# Nanobody substitutions against 7,8-dihydroneopterin aldolase

The target was 7,8-dihydroneopterin aldolase from Chitinophagaceae: MRSHFRISLEGLLFHAPHGVYEGEALTGNGFEVDVFLDMDAGVPVSGLEDTVNYVQAYELIRSIMDGRQALLETLCQQIATALEGSFSGLQRLEIRIRKRTPAIPSFSGSVGVALVKSYDA

The starting nanobody, numbered sequentially along its chain, was: QWQLVESGGGLVQAGGSLRLSCTASGFTFPILYMGWYRQTAGNEREWVAFIFNNGNTYYADSVKGRFTISRDNAKNTVYLQMNSLKPEDTAVYYCAAVVRVRGRGKRYWGQGTPVTVSS

Predicted complex (target, then binder):
């Protein structure tokens, strides 16, 4: 059995101009982002350099979310690429992005994508 | 043998400008993105700016609007133009490259170049 720590940044809120439709680029949308990082628990943690720096992770995510992308899948990929180079011992990464105000009449809820990456050794 | 060779650091008065450069060579795997971190004494390295292979650029809030990252693909070189420098920008600046090695991103560091901004 393998042990891991799950580090999470949940319920991150952004207003950004993502989407394929021209109106979305002009008005923007509300987005909610969750990020989960599974870190190897077999490595001793003795300081900040041995674990996830939440402030730096959030700043990276925010900078990517502030830009415009047509597809949420692209945002997930860019966030994943930025994060996977930032932390040693990362075993699994999950990124969820939800559009809070989809252009769907009478819609209550959200639509979104999730990206899951697993890393060997 | 891979290398990240940095240049352009030094002493400058507040309000001044510096341009850092970093040339990557010898990497056998694709570089996903390059950029800059900085470190003050007693603190961890913090990211400053990144440029991805598709040309997208990202900046930390503390430098947005003052610093510009760019890339010359022919020279495999990344530049950081630092304008309107403040004493709080004083740090050792590190070039970084993130490379995809067997499906996993791995970060490589330059040796660092000191920047001092005098008041």
């Amino acid at each position: 059995m393998r042990s891991h720590f799950r580090i999470s940044l949940e319920g991150l809120l952004f207003h950004a101009p993502h989407g394929v439709y021209e109106g979305e680029a002009l008005t923007g949308n509300g987005f909610e982002v969750d990020v989960f990082l599974d870190m190897d628990a077999g490595v001793p943690v003795s300081g900040l350099e041995d674990t996830v720096n939440y402030v730096q992770a959030y700043e990276l995510i925010r900078s990517i979310m502030d830009g415009r992308q047509a597809l949420l899948e692209t945002l997930c990929q860019q966030i994943a690429t930025a994060l996977e180079g930032s932390f040693s011992g990362l075993q699994r990464l999950e990124i969820r992005i939800r559009k809070r105000t989809p252009a769907i009449p009478s819609f209550s809820g959200s639509v979104g994508v999730a990206l899951v990456k697993s890393y060997d050794a | 043998q891979w290398q990240l060779v940095e240049s352009g650091g030094g002493l400058v008065q507040a309000g001044g400008s510096l341009r850092l450069s970093c040339t990557a060579s010898g990497f056998t795997f694709p570089i996903l993105y390059m950029g800059w971190y900085r470190q003050t004494a007693g603190n961890e390295r913090e990211w400053v700016a990144f440029i991805f292979n598709n040309g997208n650029t990202y900046y930390a809030d503390s430098v947005k609007g003052r610093f510009t990252i760019s890339r010359d693909n022919a020279k495999n070189t990344v530049y950081l133009q630092m304008n309107s420098l403040k004493p709080e920008d004083t740090a050792v600046y590190y070039c970084a490259a993130v490379v995809r090695v067997r499906g996993r991103g791995k970060r490589y560091w330059g040796q660092g170049t000191p920047v001092t901004v005098s008041s």

All structures and binding outcomes described here were predicted by computation, and none was measured.

1. L32I with R104A presumably made the binder far inferior to the baseline, the starting design, at binding the target. In CDR1, L32 had rested against target T81, while R104 in CDR3 had lain against target Y119 and hydrogen-bonded to the backbone of target L90. The mutant could not be placed reliably on the target, and neither substitution could be blamed separately.

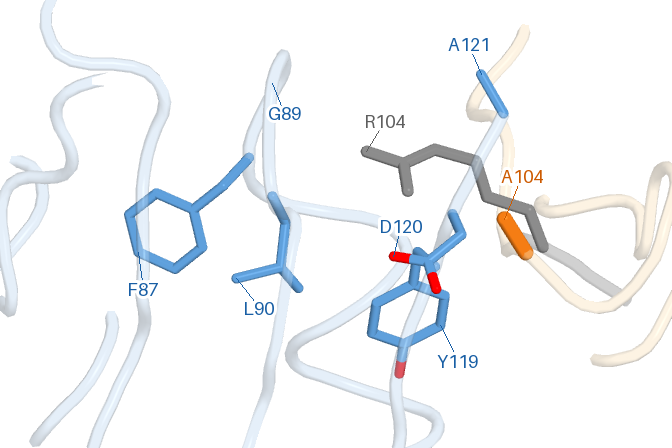
R104A is shown near target L90, Y119 and D120, with the old side chain gray, the new one orange and target residues blue. Each close-up shows one of several predicted models, with close polar atoms joined by dashes; the text goes by what most predictions agree on, which may be fewer bonds.

2. The model estimated that R100M with G103I greatly diminished binding. Within CDR3, R100 had formed a salt bridge with target E84 while sitting near the like charge of target K117, and G103 had grazed target Y119. No dependable complex emerged. Methionine cannot form a salt bridge and isoleucine restricts a backbone more than glycine does, so either could have contributed.

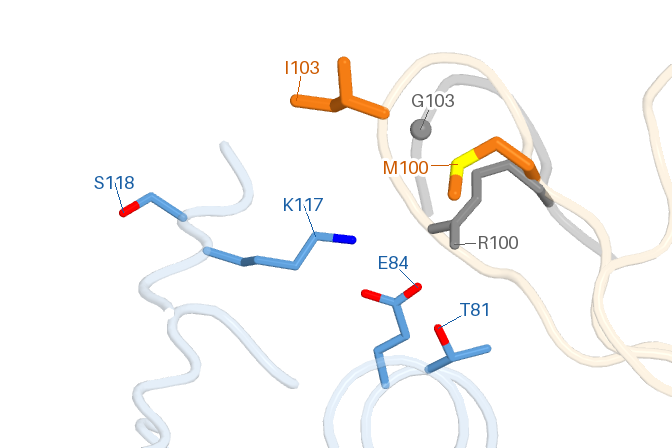
R100M and G103I are shown with target E84 and K117.

3. With Y33F, Y58K and R107L, predicted affinity fell far below the baseline. The binder's Y33 had hydrogen-bonded to the target backbone at A82, and its R107 to the backbone at S86. Y58 in CDR2 had covered target S63 and I64 and hydrogen-bonded to Q78. The mutant's placement was uncertain, perhaps because contacts along the target's helices were disturbed in several places at once.

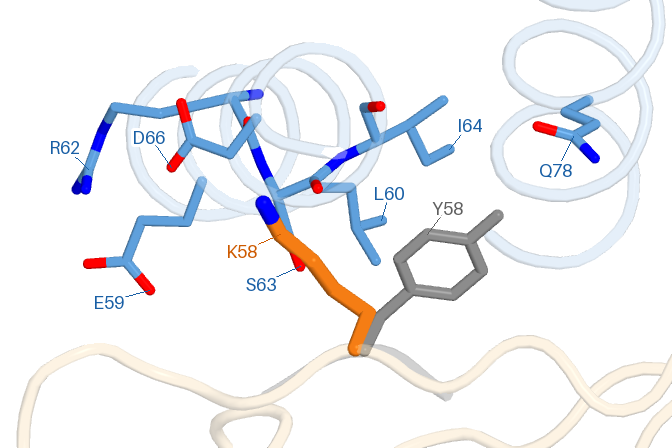
Y58K is overlaid on the baseline pose beside target S63, I64 and Q78.

4. Introducing Y33T, G103I and R107H sharply lowered the binder's computed affinity. The ring of Y33 had leaned on target T81 and A82, and R107 had reached target S86. Both replacements there were shorter and might have fallen short of the helix, but without a credible complex their effects could not be separated from that of G103I.

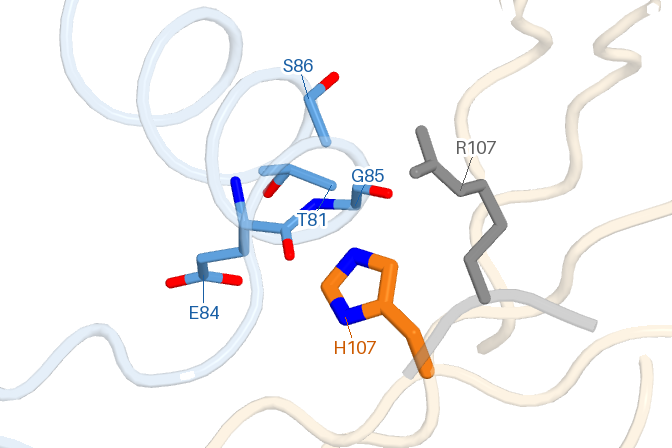
R107H is shown beside target E84, G85 and S86.

5. For the mutant carrying F52S and G105T, modelled affinity decreased steeply. F52 in CDR2 had packed against target T81 and A82, while G105 in CDR3 had only brushed target E84 and G85. The new geometry remained unresolved. Serine plausibly removed useful nonpolar surface, and branched threonine may have fitted poorly where glycine approached the helix.

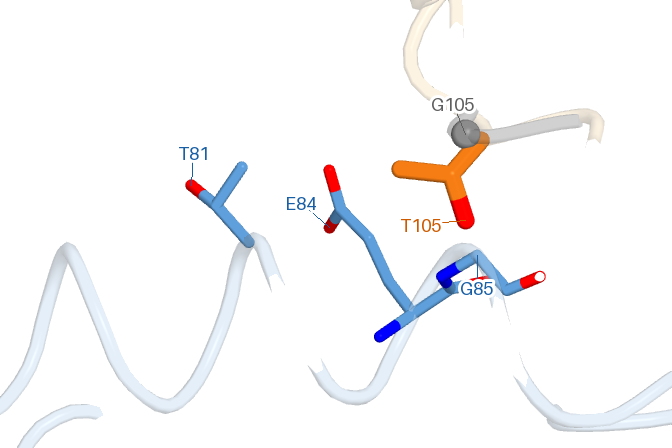
G105T is overlaid on the baseline pose near target E84 and G85.

6. Next came L32K, R104L and G105Y, which were predicted to hurt binding badly. They put a charge where the binder's leucine had met target T81, removed the arginine beside target Y119, and added a large ring near target E84 and G85. Burying a charge or crowding the helix could have been costly, though no trustworthy arrangement was available to show either.

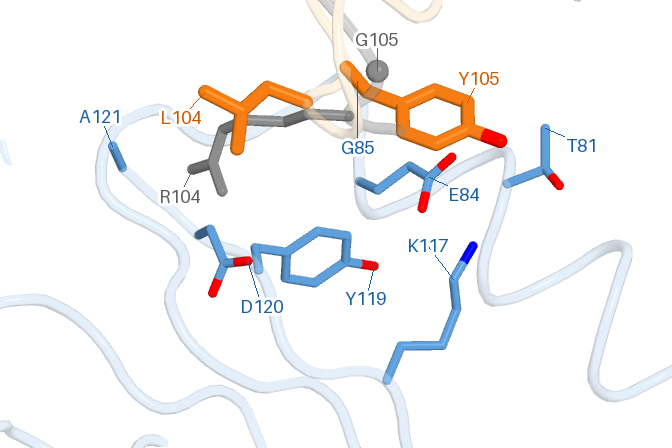
R104L and G105Y are overlaid on the baseline pose with target E84, G85 and Y119.

7. Y58L with R107E presumably left the binder much weaker than the baseline. Leucine could not reproduce the hydrogen bond from Y58 to target Q78, and glutamate could not donate one to the backbone of target S86 as R107 had. The model found no convincing binding mode, so these chemical losses remained possible explanations only.

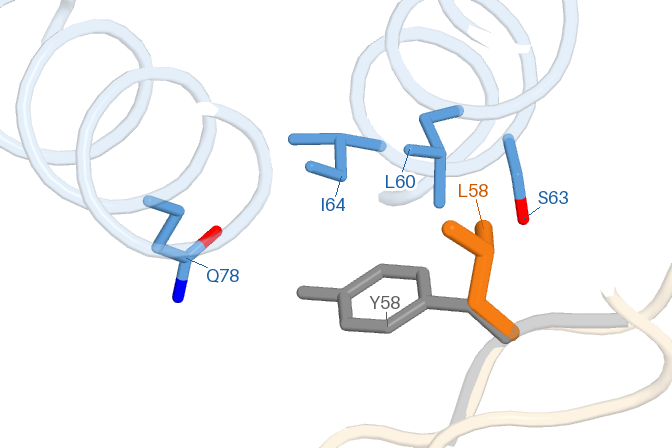
Y58L is overlaid on the baseline pose among target S63, I64 and Q78.

8. The model estimated that R100N with R104W severely reduced binding. Both CDR3 arginines had touched the target, R100 at E84 and R104 at L90 and Y119. The mutant had no well-defined position on the target. Tryptophan's bulk or the loop's reduced positive charge might have mattered, but the pair did not establish that either arginine was essential.

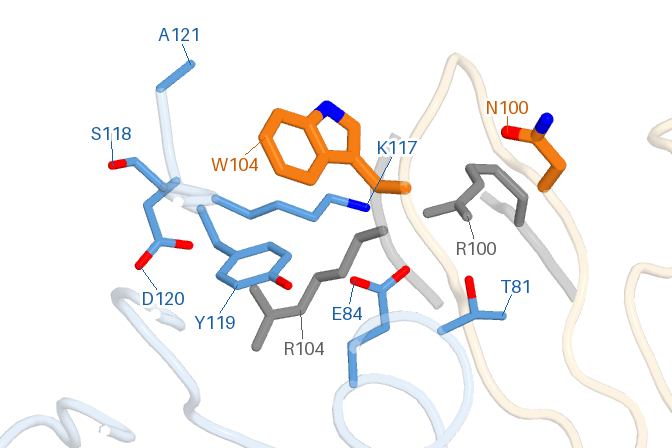
R104W and R100N are shown with target E84, K117 and Y119.

9. With Y33R and R104Y, expected affinity dropped far beneath the baseline. Arginine brought a charge to the binder position that had covered target T81 and A82, and tyrosine put a rigid ring in place of the flexible chain beside target Y119. Neighbouring aromatic rings can stack, but no reliable complex supported that here.

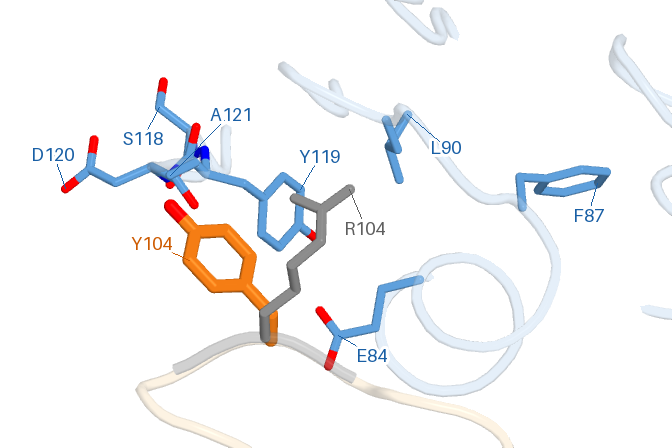
R104Y is overlaid on the baseline pose near target L90 and Y119.

10. Introducing F50K and N56D into CDR2 greatly lowered predicted affinity. F50 had rested on target L60, whereas N56 had merely skimmed target Q69 and Q78. The mutant could not be positioned with confidence. A charged lysine facing a hydrophobic leucine seemed the likelier problem, although the aspartate was not tested alone.

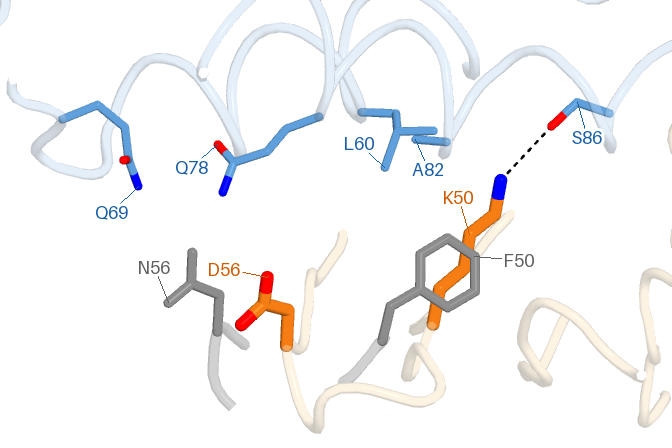
F50K and N56D are shown with target L60, Q69 and Q78.

11. For the mutant carrying L32Y, Y59F and R107Y, computed affinity decreased drastically. The binder's Y59 had hydrogen-bonded to target S63 through its backbone, which phenylalanine could in principle still do. Suspicion therefore fell more on the new rings at binder positions 32 and 107, formerly against target T81 and S86, but the complex was too uncertain to confirm it.

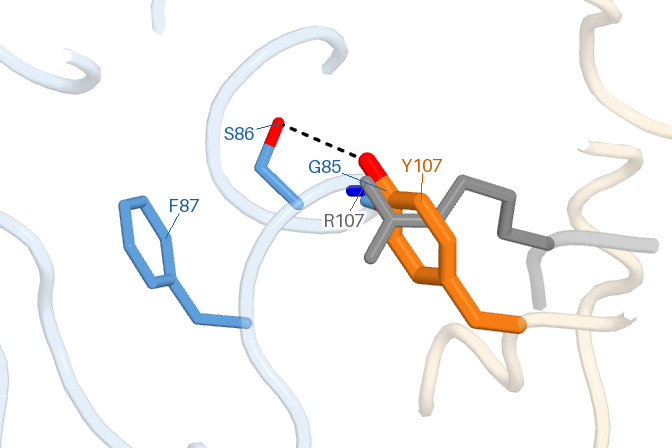
R107Y is shown beside target G85, S86 and F87.

12. Next came F50I and N54D, which were predicted to help binding. I50 kept the packing against target L60, and D54, like the asparagine before it, only grazed target Q78. Elsewhere, the binder's F52 gained packing against Q78, while its R107 lost the hydrogen bond to the backbone of target S86. A smaller, still hydrophobic residue may have let CDR2 settle differently, though neither substitution was isolated. Both were carried into the new baseline.

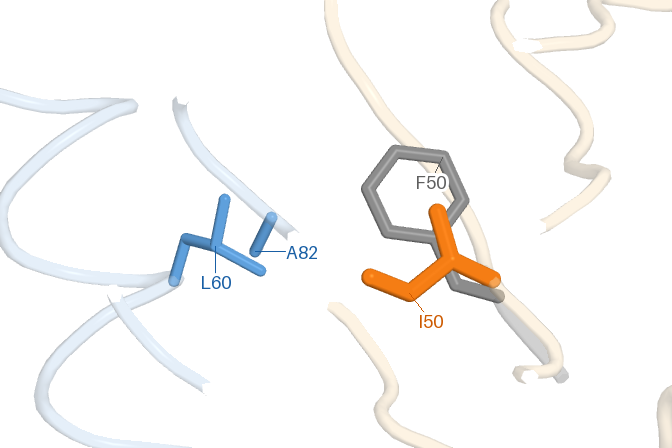
F50I is shown with target L60 and A82.

13. Y33L with R107Q presumably made the binder superior to that baseline. L33 kept contact with target T81 but gave up the tyrosine's packing and hydrogen bond at A82. Where R107 had simply leaned on target S86, Q107 lay against target G85 and hydrogen-bonded to S88 and the backbones of E84 and F87. An amide both donates and accepts hydrogen bonds, which may have suited this junction of helix and loop. Framework Y37 gained hydrogen bonds to target G85 and S86, F52 lost contact with target A82, and R100 left both target E84 and K117. The pair joined the baseline.

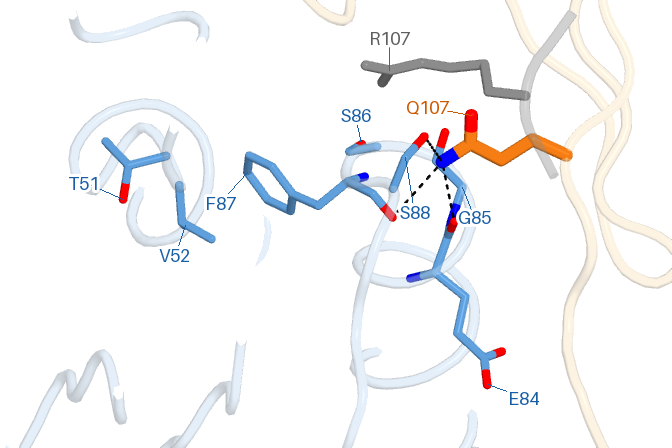
R107Q is shown with target E84, G85, F87 and S88.

14. The model estimated that N56R with G105V greatly diminished binding. R56 packed against and hydrogen-bonded to target Q69, which asparagine had hardly reached. V105 rested on target E84 but lost the backbone hydrogen bond that glycine had made to it. The binder also lost F52 packing with target I64, V98 packing with target T81, and the Y37 bond to target G85. The added contacts apparently came at the expense of the wider fit.

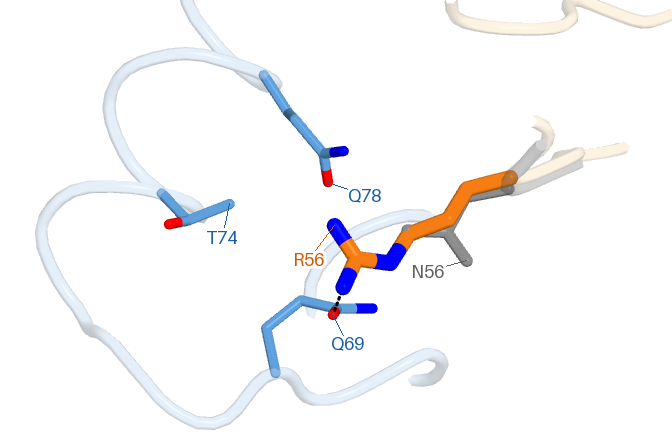
N56R is shown near target Q69, T74 and Q78.

15. With F52Y and R104F, predicted affinity fell far below the baseline. F52 had nestled among target I64, Q78 and T81, while R104 had lain against target Y119 and hydrogen-bonded to its backbone. No dependable structure resulted. An added hydroxyl might have been hard to accommodate at binder position 52, and phenylalanine became another ring at 104 to accompany a large predicted loss.

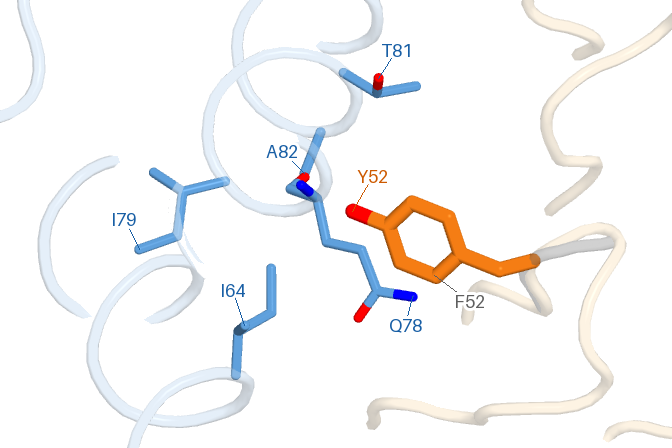
F52Y is overlaid on the baseline pose among target I64, Q78 and T81.

16. Introducing P30E and R100H kept the computed affinity about the same. Neither binder position held a steady target contact before or after, which probably explained the tolerance. The binder's R104 gained a hydrogen bond to the backbone of target D120 without evident benefit, and the baseline stayed unchanged.

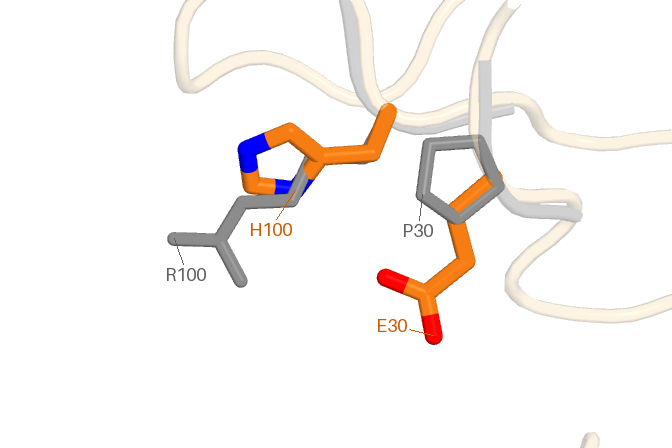
P30E and R100H are shown with no target residue close enough to draw.

17. For the mutant carrying Y59R, R100H and R104A, modelled affinity increased over the baseline. R59 only brushed target S63, as Y59 had by then, and H100 made no steady contact. A104 still touched target Y119 without the arginine's hydrogen bond, and the binder's Y37 lost its bonds to target G85 and S86. These contacts did not explain the gain. All three substitutions were carried forward. R104A had also appeared in the first mutant, suggesting that L32I or the different background had mattered there.

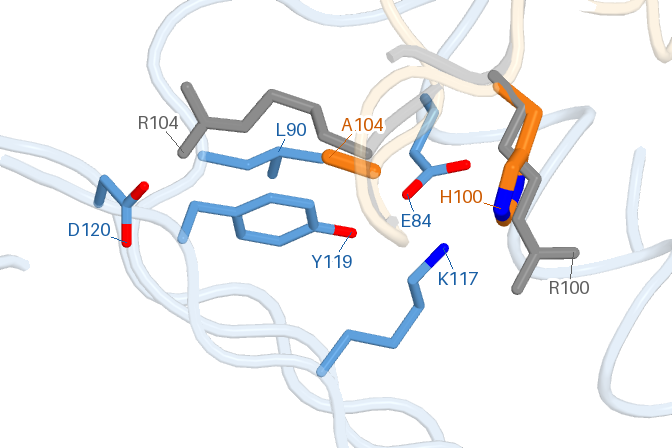
R104A and R100H are shown with target E84, K117 and Y119.

18. Next came F52L, Y58F and G105N, which were predicted to hurt binding. L52 retained contact with target Q78 and T81 but no longer reached I64. F58 still covered target S63 and I64 but lacked the hydroxyl that had bonded to Q78. N105 hydrogen-bonded to the target backbone at E84 and F87 and packed against E84 and Y119, while the binder's L32 lost target T81 and its D61 lost target E59. The losses seemingly outweighed the gains, and the baseline stood.

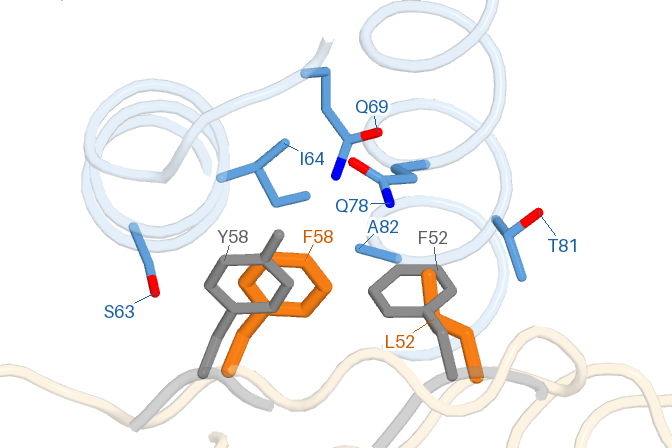
Y58F and F52L are shown with target S63, I64, Q78 and T81.

The best design was mutant 17, which carried Y33L, F50I, N54D, Y59R, R100H, R104A and R107Q. Its interface was modelled with confidence, and it was predicted to bind far better than the starting nanobody: QWQLVESGGGLVQAGGSLRLSCTASGFTFPILLMGWYRQTAGNEREWVAIIFNDGNTYRADSVKGRFTISRDNAKNTVYLQMNSLKPEDTAVYYCAAVVHVRGAGKQYWGQGTPVTVSS

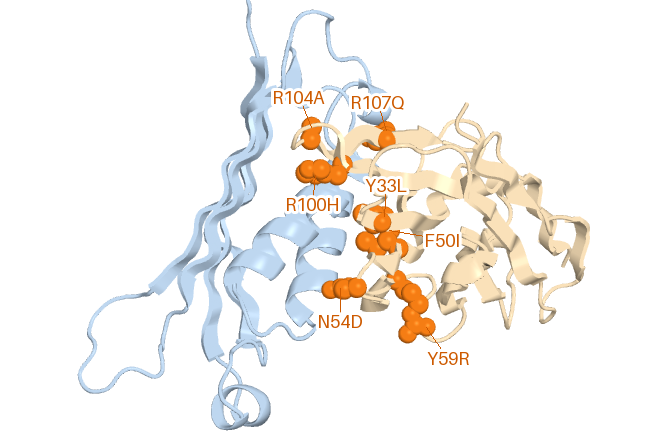
The whole final complex is shown with the target pale blue, the binder pale orange and side chains differing from the start as orange spheres.

Overall, the predictions favored hydrophobic packing on the target's helices, bordered by hydrogen bonds. The binder's F52 spanned target I64, Q78 and T81, and its Y58 supplied both a ring for target S63 and I64 and a hydroxyl for Q78. In the final model, binder D54 also bonded to Q78. Aliphatic L32, L33 and V98 gathered around target T81, and isoleucine was accommodated at binder position 50. The framework contributed too, although it was never varied: E44, R45, W47 and D61 engaged the target from N53 to R62.

In CDR3, the favored combination was glutamine at 107 for the target's E84 to S88 stretch, glycines at 103 and 105 whose backbones bonded to target K117 and E84, and a small alanine at 104 against target Y119. The predictions argued against positive charge at binder positions 32, 33, 50 and 58, rings at 104, and replacing F52, Y58 or those glycines. Because every mutant combined substitutions, these preferences applied to the combinations tried, and added contacts tended to look unfavorable when the existing helix packing was lost alongside them at both I64 and T81 of the target.